Designing a minibinder for a Gordonia 2'-5' RNA ligase

An isoleucine on an accessible strand marks this site on the target, a 2'-5' RNA ligase from Gordonia. The 63-residue starting binder reaches it with a helix and with a short strand that pairs with the target's own. Every structure here is predicted, and every binding outcome is computed from those models rather than measured.

Target sequence: MPNDRIVIVAASIELLLDDTADAAIRDRWRSLAALGVDPAIGRPHCTLIAGARISGADSHLATIAQRLPIPVLIGPPVALPAGPGLFTLAASVVPSSELLSVHATVHRLCGDAVDGLVDHVTPGSWTPHITLARRLTADRVGSALTLDWSPIPAHANAIRRWDGDTSSETVVAGRAC

Starting binder and first lead: SSEEMAEKLKKLRGLSEKEAWKRFKEVFKEMGLSQYFDEEEIYSYFREWVAGGRRSLVIPPPQ

The predicted pose of the binder on its target:
């Protein structure tokens, strides 16, 4: 029997960046805006798990935050499919063994708390990234590739749970260096 | 809710593409999503759903 997979994404657990890297991503958002590309809004982040709802995962955030900070490398652009003829433009995050280990830990601890789990964020199917702009045509993606995509060495230093039902976030900082 | 939307969209599977599109827009309105997405965006979600055999769709948060 085919299973229907209709998901309105309203909840996520995400990695946040150190202040310098956060500012660098916001600079890329501004550069995209200068090209006439509507950038992502809010706060730069790398989504680890997402779904329709996350319930009862907050006890795990402190445990996961003990793994942080970790070095991450914000790498070349990636265009993810976003419907026929459309793409999400993102900065890739290099899938180091430590990043993949943190990602797997989040799924092991929090996976059962996520209703309507999104398939492309699961271990083995995850392309780690930081969204820059959504729903671009191929021509607009090509224009965006003219920007400076030099790698950005960074640290992921906090974990965030976002809840669209309450329009709220919970942020737990990693260990002090 | 995702479950509510899935039930509404299930009723559209037997319709012609033209009629399915008309009803798909109404489902977005009934779900309160039309305030966050313009018609071009809703049409792209319609095409994603069609590409998934009229059984699969992921709607990102509006921000």
């Amino acid at each position: 029997m085919p299973n229907d997979r209709i998901v309105i994404v309203a909840a996520s657990i995400e990695l946040l960046l150190d202040d310098t890297a956060d500012a660098a991503i916001r600079d890329r958002w501004r550069s995209l805006a200068a090209l006439g590309v509507d950038p992502a809004i809010g706060r730069p982040h790398c989504t680890l798990i997402a779904g329709a709802r996350i319930s009862g995962a907050d006890s795990h955030l402190a445990t996961i935050a003990q793994r942080l900070p970790i070095p991450v490398l914000i790498g070349p652009p990636v265009a993810l499919p976003a419907g026929p003829g459309l793409f999400t433009l993102a900065a890739s995050v290099v899938p180091s063994s430590e990043l993949l280990s943190v990602h797997a830990t989040v799924h092991r601890l929090c996976g059962d708390a996520v209703d309507g789990l999104v398939d492309h964020v699961t271990p083995g199917s995850w392309t780690p990234h930081i969204t820059l702009a959504r729903r671009l045509t191929a021509d607009r993606v090509g224009s965006a590739l003219t920007l400076d995509w030099s790698p950005i060495p960074a640290h992921a230093n906090a974990i965030r749970r976002w809840d669209g039902d309450t329009s709220s976030e919970t942020v737990v900082a990693g260990r002090a260096c | 809710s995702s479950e509510e939307m899935a039930e509404k969209l299930k009723k559209l599977r037997g319709l012609s593409e033209k009629e399915a599109w008309k009803r798909f827009k109404e489902v977005f309105k009934e779900m309160g999503l039309s305030q966050y997405f313009d018609e071009e965006e809703i049409y792209s979600y319609f095409r994603e759903w069609v590409a998934g055999g009229r059984r699969s769709l992921v709607i990102p948060p509006p921000q």

1. Q: Binder L57 makes backbone hydrogen bonds with target R5 and V7, while P60 grazes target V9 and R134. What do L57K and P60K do?
A: Predicted binding is reduced, and the variant cannot be placed reliably. Two lysines near target arginines may be repelled, though neither swap is tested alone.

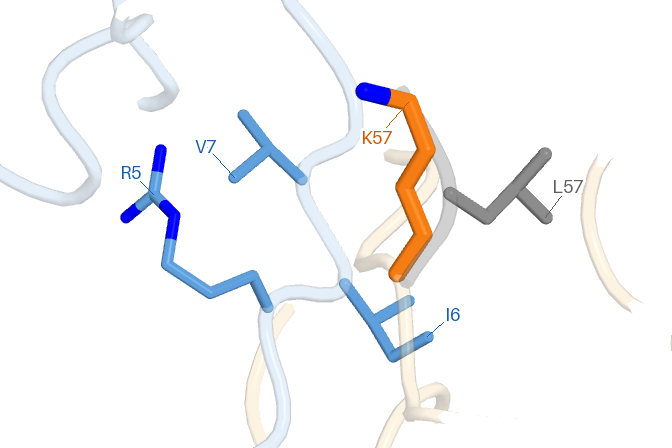
L57K is overlaid on the earlier pose, with the old side chain gray, the new one orange, and target R5, I6 and V7 blue. Dashes in these pictures mark polar contacts in a single prediction; the text goes by what most predictions agree on, which may be fewer bonds.

2. Q: Binder R55 salt-bridges target D4 and pairs with R5's backbone. Binder I59 pairs with target V7 and V9 and rests on I8, while binder P61 meets V9. How do R55Y, I59H and P61L fare?
A: The variant is a poorer predicted binder, with no dependable pose. Losing a charge pair and putting a polar ring against target I8 could both contribute.

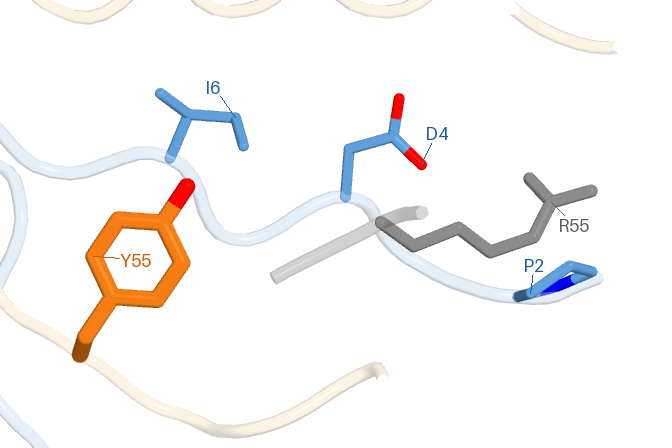
R55Y is overlaid on the earlier pose beside target P2, D4 and I6.

3. Q: Binder R13 salt-bridges target D4, E41 lies against target R135, and I59 covers target I8. What follows from R13S, E41V and I59L?
A: Computed binding goes down and the placement is uncertain. Removing two complementary charges may matter, as may exchanging strand-friendly isoleucine for leucine.

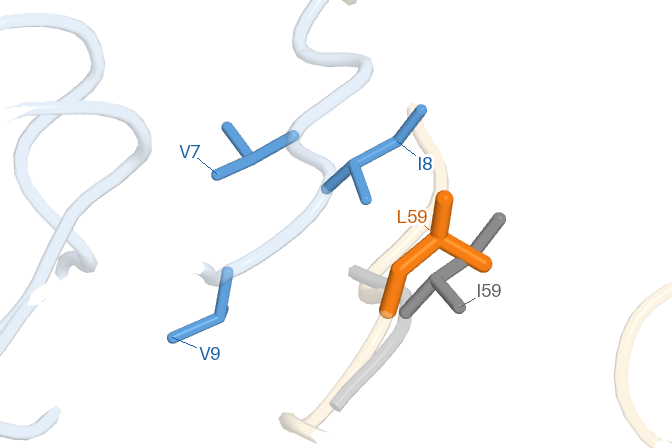
I59L is overlaid on the earlier pose by target V7, I8 and V9.

4. Q: Binder M31 brushes target I8, R47 leans on target P84, and V58 skims target V7, V9 and V118. What about M31L, R47K and V58A?
A: The variant is predicted to bind worse, and no clear pose emerges. Alanine favors strands less than valine does, which is one possible cause.

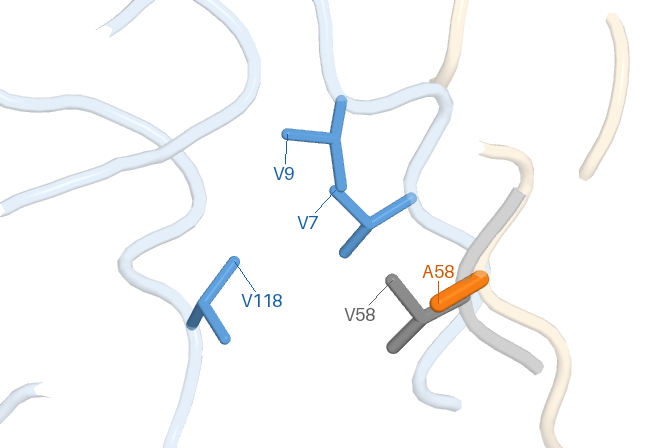
V58A is shown with target V7, V9 and V118.

5. Q: Binder P60, just past the strand, lightly contacts target V9 and R134. What does P60N do alone?
A: Predicted affinity increases greatly, making this the current lead. N60's contacts remain light, but binder P61 shifts from target V9 to I8, and binder L33 joins it there. Removing proline's rigid ring may let the tail settle better.

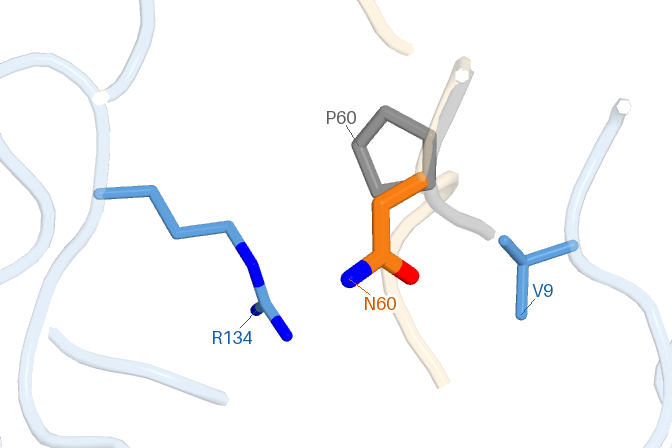
P60N appears beside target V9 and R134.

6. Q: Binder R13 pairs its charge with target D4, and S44 in helix 3 grazes target A82, G83, P84 and L86. How do R13Y and S44V compare?
A: Predicted binding is sharply reduced, leaving no trustworthy pose. Both variants that replace R13 lose ground, which suggests its charge helps, but both carry other swaps.

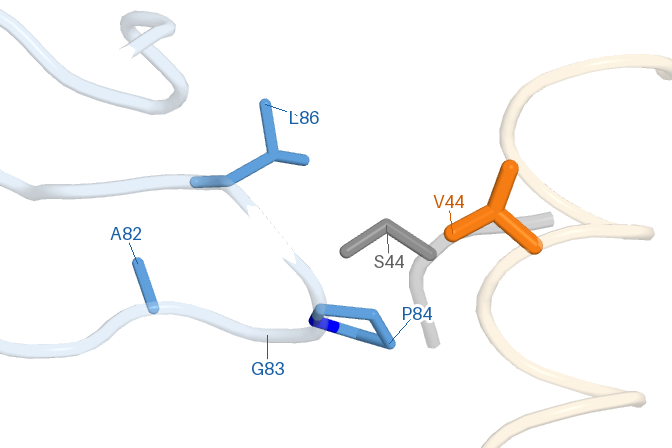
S44V is drawn with target A82, G83, P84 and L86.

7. Q: Binder loop residue Y36 has no lasting target contact. Terminal Q63 now hydrogen-bonds to target S12, E14 and R160 and lies on W162. What comes of Y36K and Q63K?
A: This is a better predicted binder, and both swaps are kept. K63 salt-bridges target E14, hydrogen-bonds to S12 and H45, and rests against H45 and W162. That probably outweighs the nearby positive charge of target R160 and the lost packing of binder L33 and R47. K36 finds no steady partner.

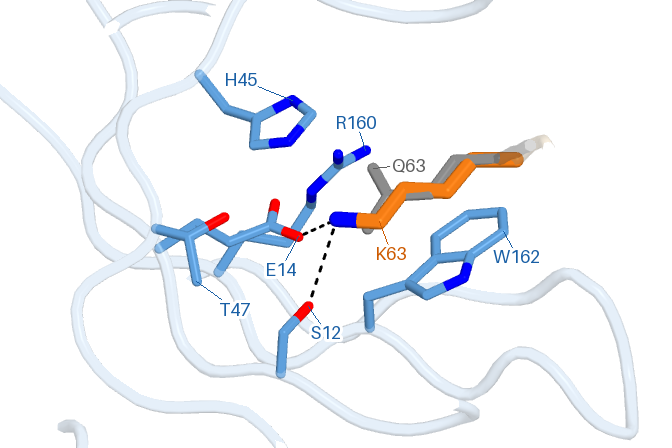
Q63K sits among target S12, E14, H45, R160 and W162.

8. Q: Binder V58 skims target V7, V9 and V118, while K63 bonds with target S12, E14 and H45. What happens with V58I and K63F?
A: Predicted affinity decreases. I58 packs against target V118, but F63 holds no steady contact, presumably because phenylalanine cannot replace lysine's salt bridge and hydrogen bonds.

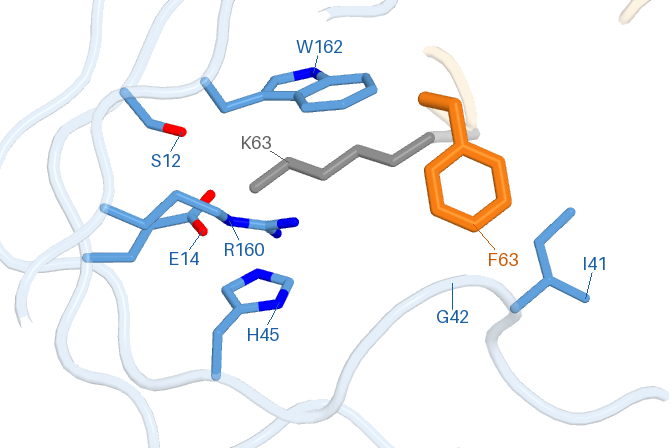
K63F is shown with target S12, E14, H45, R160 and W162.

9. Q: Binder A6 in helix 1 rests on target I6, and L57 pairs with target R5 and V7. What is the effect of A6G and L57D?
A: Computed binding goes down steeply, with no reliable placement. Glycine tends to loosen helices and aspartate suits strands poorly, so either could unsettle the interface.

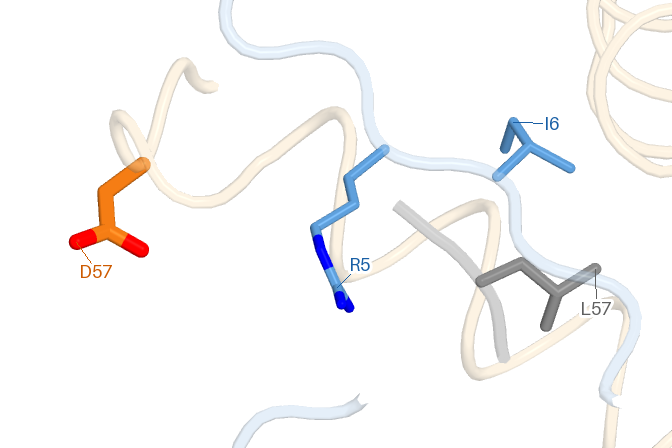
L57D is overlaid on the earlier pose near target R5 and I6.

10. Q: Binder E3 salt-bridges target R53, S44 now hydrogen-bonds to target R135, and P61 meets target I8. How do E3D, S44K and P61N fare?
A: The variant is a much poorer predicted binder. D3 loses contact, K44 lies against target L86, and N61 makes a backbone hydrogen bond with target V9. Binder K63 also loses its bonds to target S12, E14 and H45, so the new contacts seem too little to repay these polar losses.

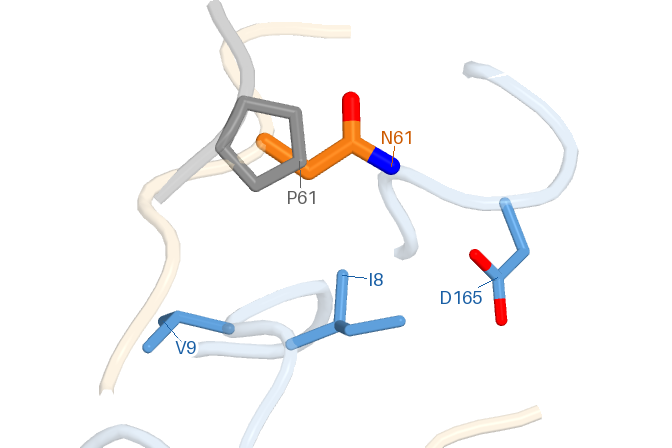
P61N appears with target I8, V9 and D165.

11. Q: Binder A6 touches target I6, while D38 in a loop and G52 in helix 3 have no steady target partners. What do A6E, D38S and G52N bring?
A: Predicted binding is improved, and all three enter the current lead. E6 still rests on target I6, binder Y45 gains a hydrogen bond to target R135, and binder A51 meets target P84. Helix 3 may sit better, but no single swap can be credited.

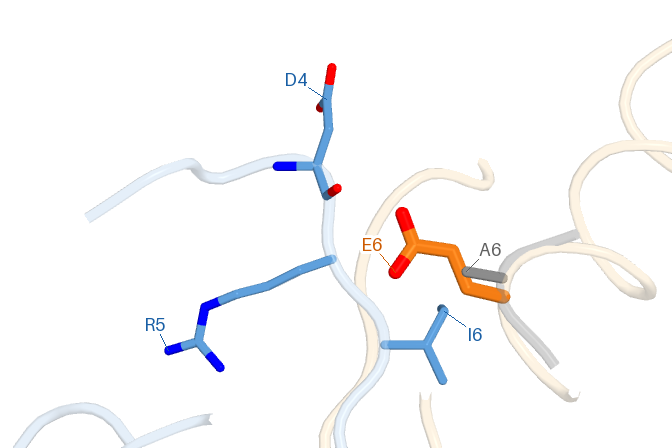
A6E is drawn beside target D4, R5 and I6.

12. Q: Binder V58 still only brushes target V7, V9 and V118. What does V58I do by itself?
A: Predicted binding is essentially unchanged, so valine stays. I58 again packs against target V118, to no evident benefit. This points to K63F as the likely liability in variant 8.

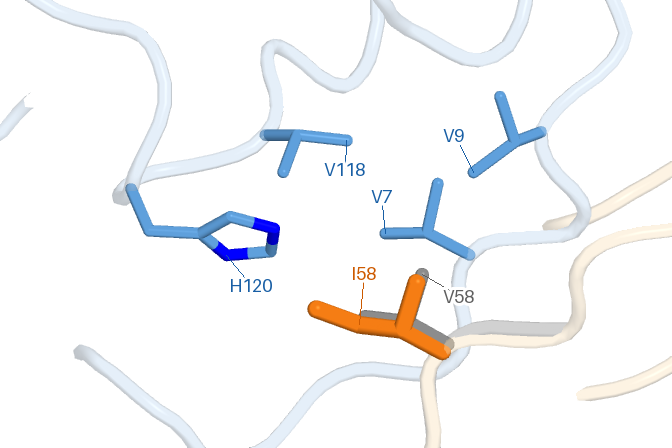
V58I is shown with target V7, V9, V118 and H120.

13. Q: Binder E3 and E41 salt-bridge target R53 and R135 respectively, and I59 pairs with the target strand over I8. What about E3L, E41K and I59R?
A: The variant is predicted to bind far worse and has no credible pose. Plausible causes are the loss of both acids, a lysine facing target R135, and a charge beside nonpolar target I8.

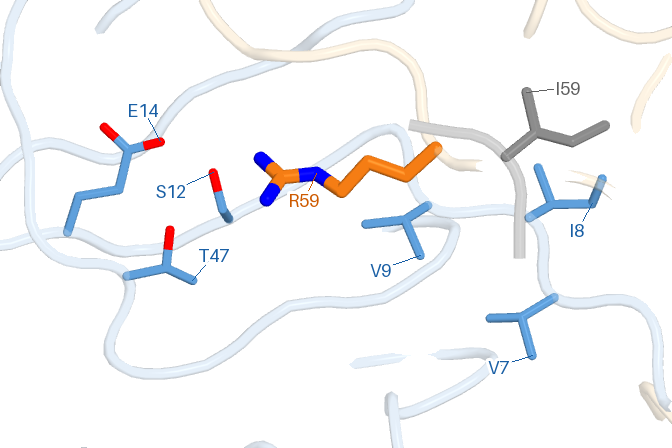
I59R is overlaid on the earlier pose with target V7, I8, V9 and E14.

14. Q: Binder E3 pairs with target R53, Y45 lies against and hydrogen-bonds to target R135, and E48 rests on target G83. What follows from E3D, Y45V and E48D?
A: Predicted affinity decreases greatly. D3 loses contact, while V45 and D48 only graze the target. Binder E41's salt bridge and A51's packing also disappear. The shorter side chains probably lack the necessary reach.

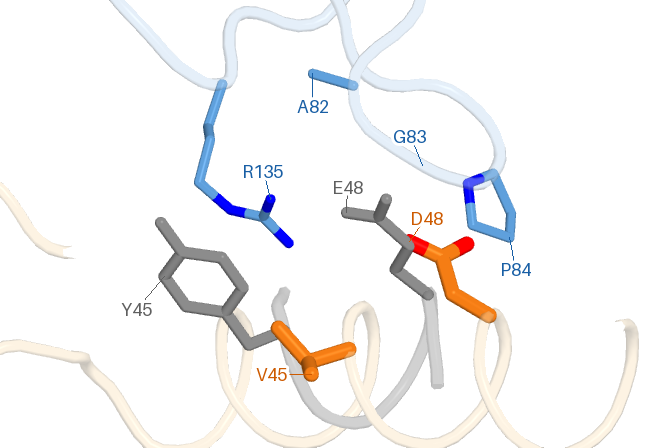
E48D and Y45V appear with target A82, G83, P84 and R135.

15. Q: Binder K36 now brushes target G164, and S44 hydrogen-bonds to target R135. How do K36F and S44Y compare?
A: Computed binding goes down. F36 has no steady contact, and Y44 covers target G83 and P84 in place of binder E48 and A51. That displacement and the lost hydrogen bond may outweigh new packing by binder L33 and K63. Binder E3 also nears the like charge of target D115.

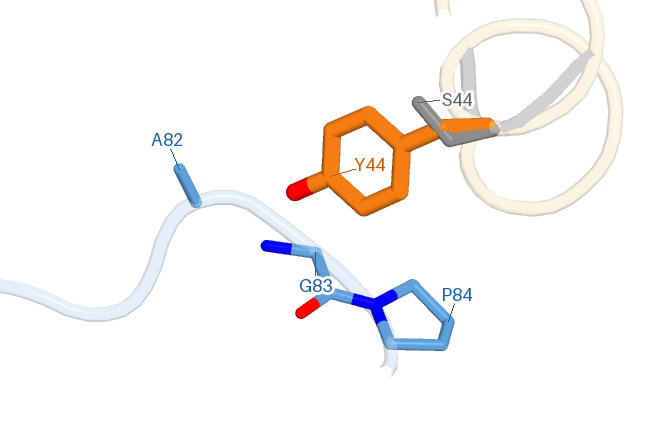
S44Y is shown by target A82, G83 and P84, with the old binder overlaid on the new pose.

16. Q: Binder K18 and E30 in helix 2 make no lasting target contact. What do K18E and E30Q do?
A: Predicted binding stays about the same, and the current lead stands. Neither new residue engages the target, which likely explains the tolerance. Binder E3 again approaches target D115, without apparent cost.

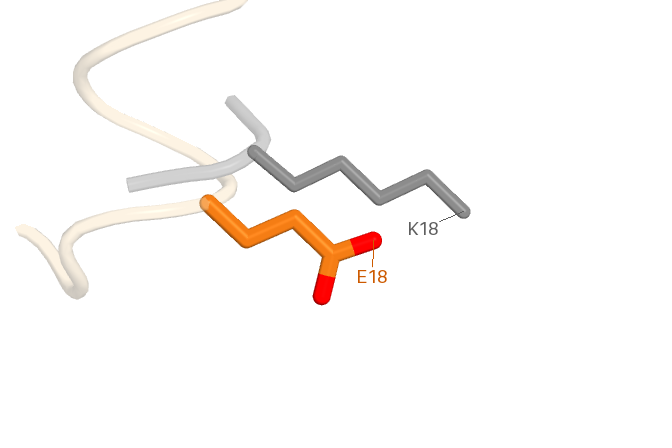
K18E is shown with no target residue close enough to draw.

The best design is variant 11, which carries A6E, Y36K, D38S, G52N, P60N and Q63K and is predicted to bind far better than the start.

Final binder: SSEEMEEKLKKLRGLSEKEAWKRFKEVFKEMGLSQKFSEEEIYSYFREWVANGRRSLVINPPK

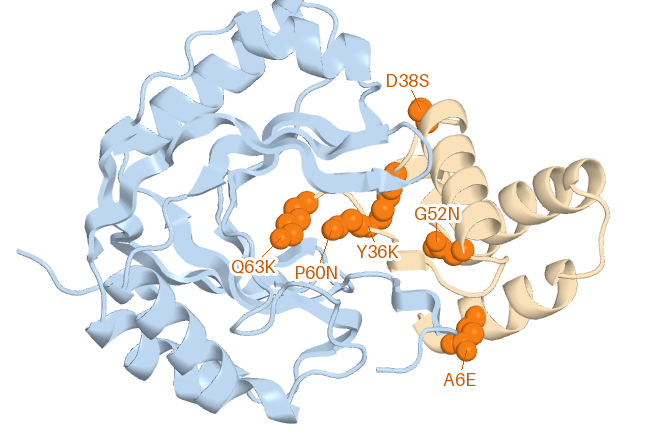
The final complex shows the target in pale blue and the binder in pale orange, with side chains changed from the start as orange spheres.

The predictions favor a binder that pairs its backbone at positions 55, 57 and 59 with target R5, V7 and V9, while nonpolar binder M5, L9, I59 and P61 cover target I6 and I8. Position 58 accepts valine or isoleucine. Asparagine in place of proline at 60 is the only gain isolated to one swap, and in the final model it packs against target V9 and R134.

Around that core, the models favor complementary polar groups with enough reach: glutamate at 3 for target R53, lysine at 63 for target S12, E14 and H45, and binder E41, S44 and Y45 for target R135. They disfavor charged or polar replacements at 57 and 59, larger residues at 44, shorter ones at 3, 45 and 48, loss of binder R13, and phenylalanine at 63, although these cautions all come from variants with several swaps.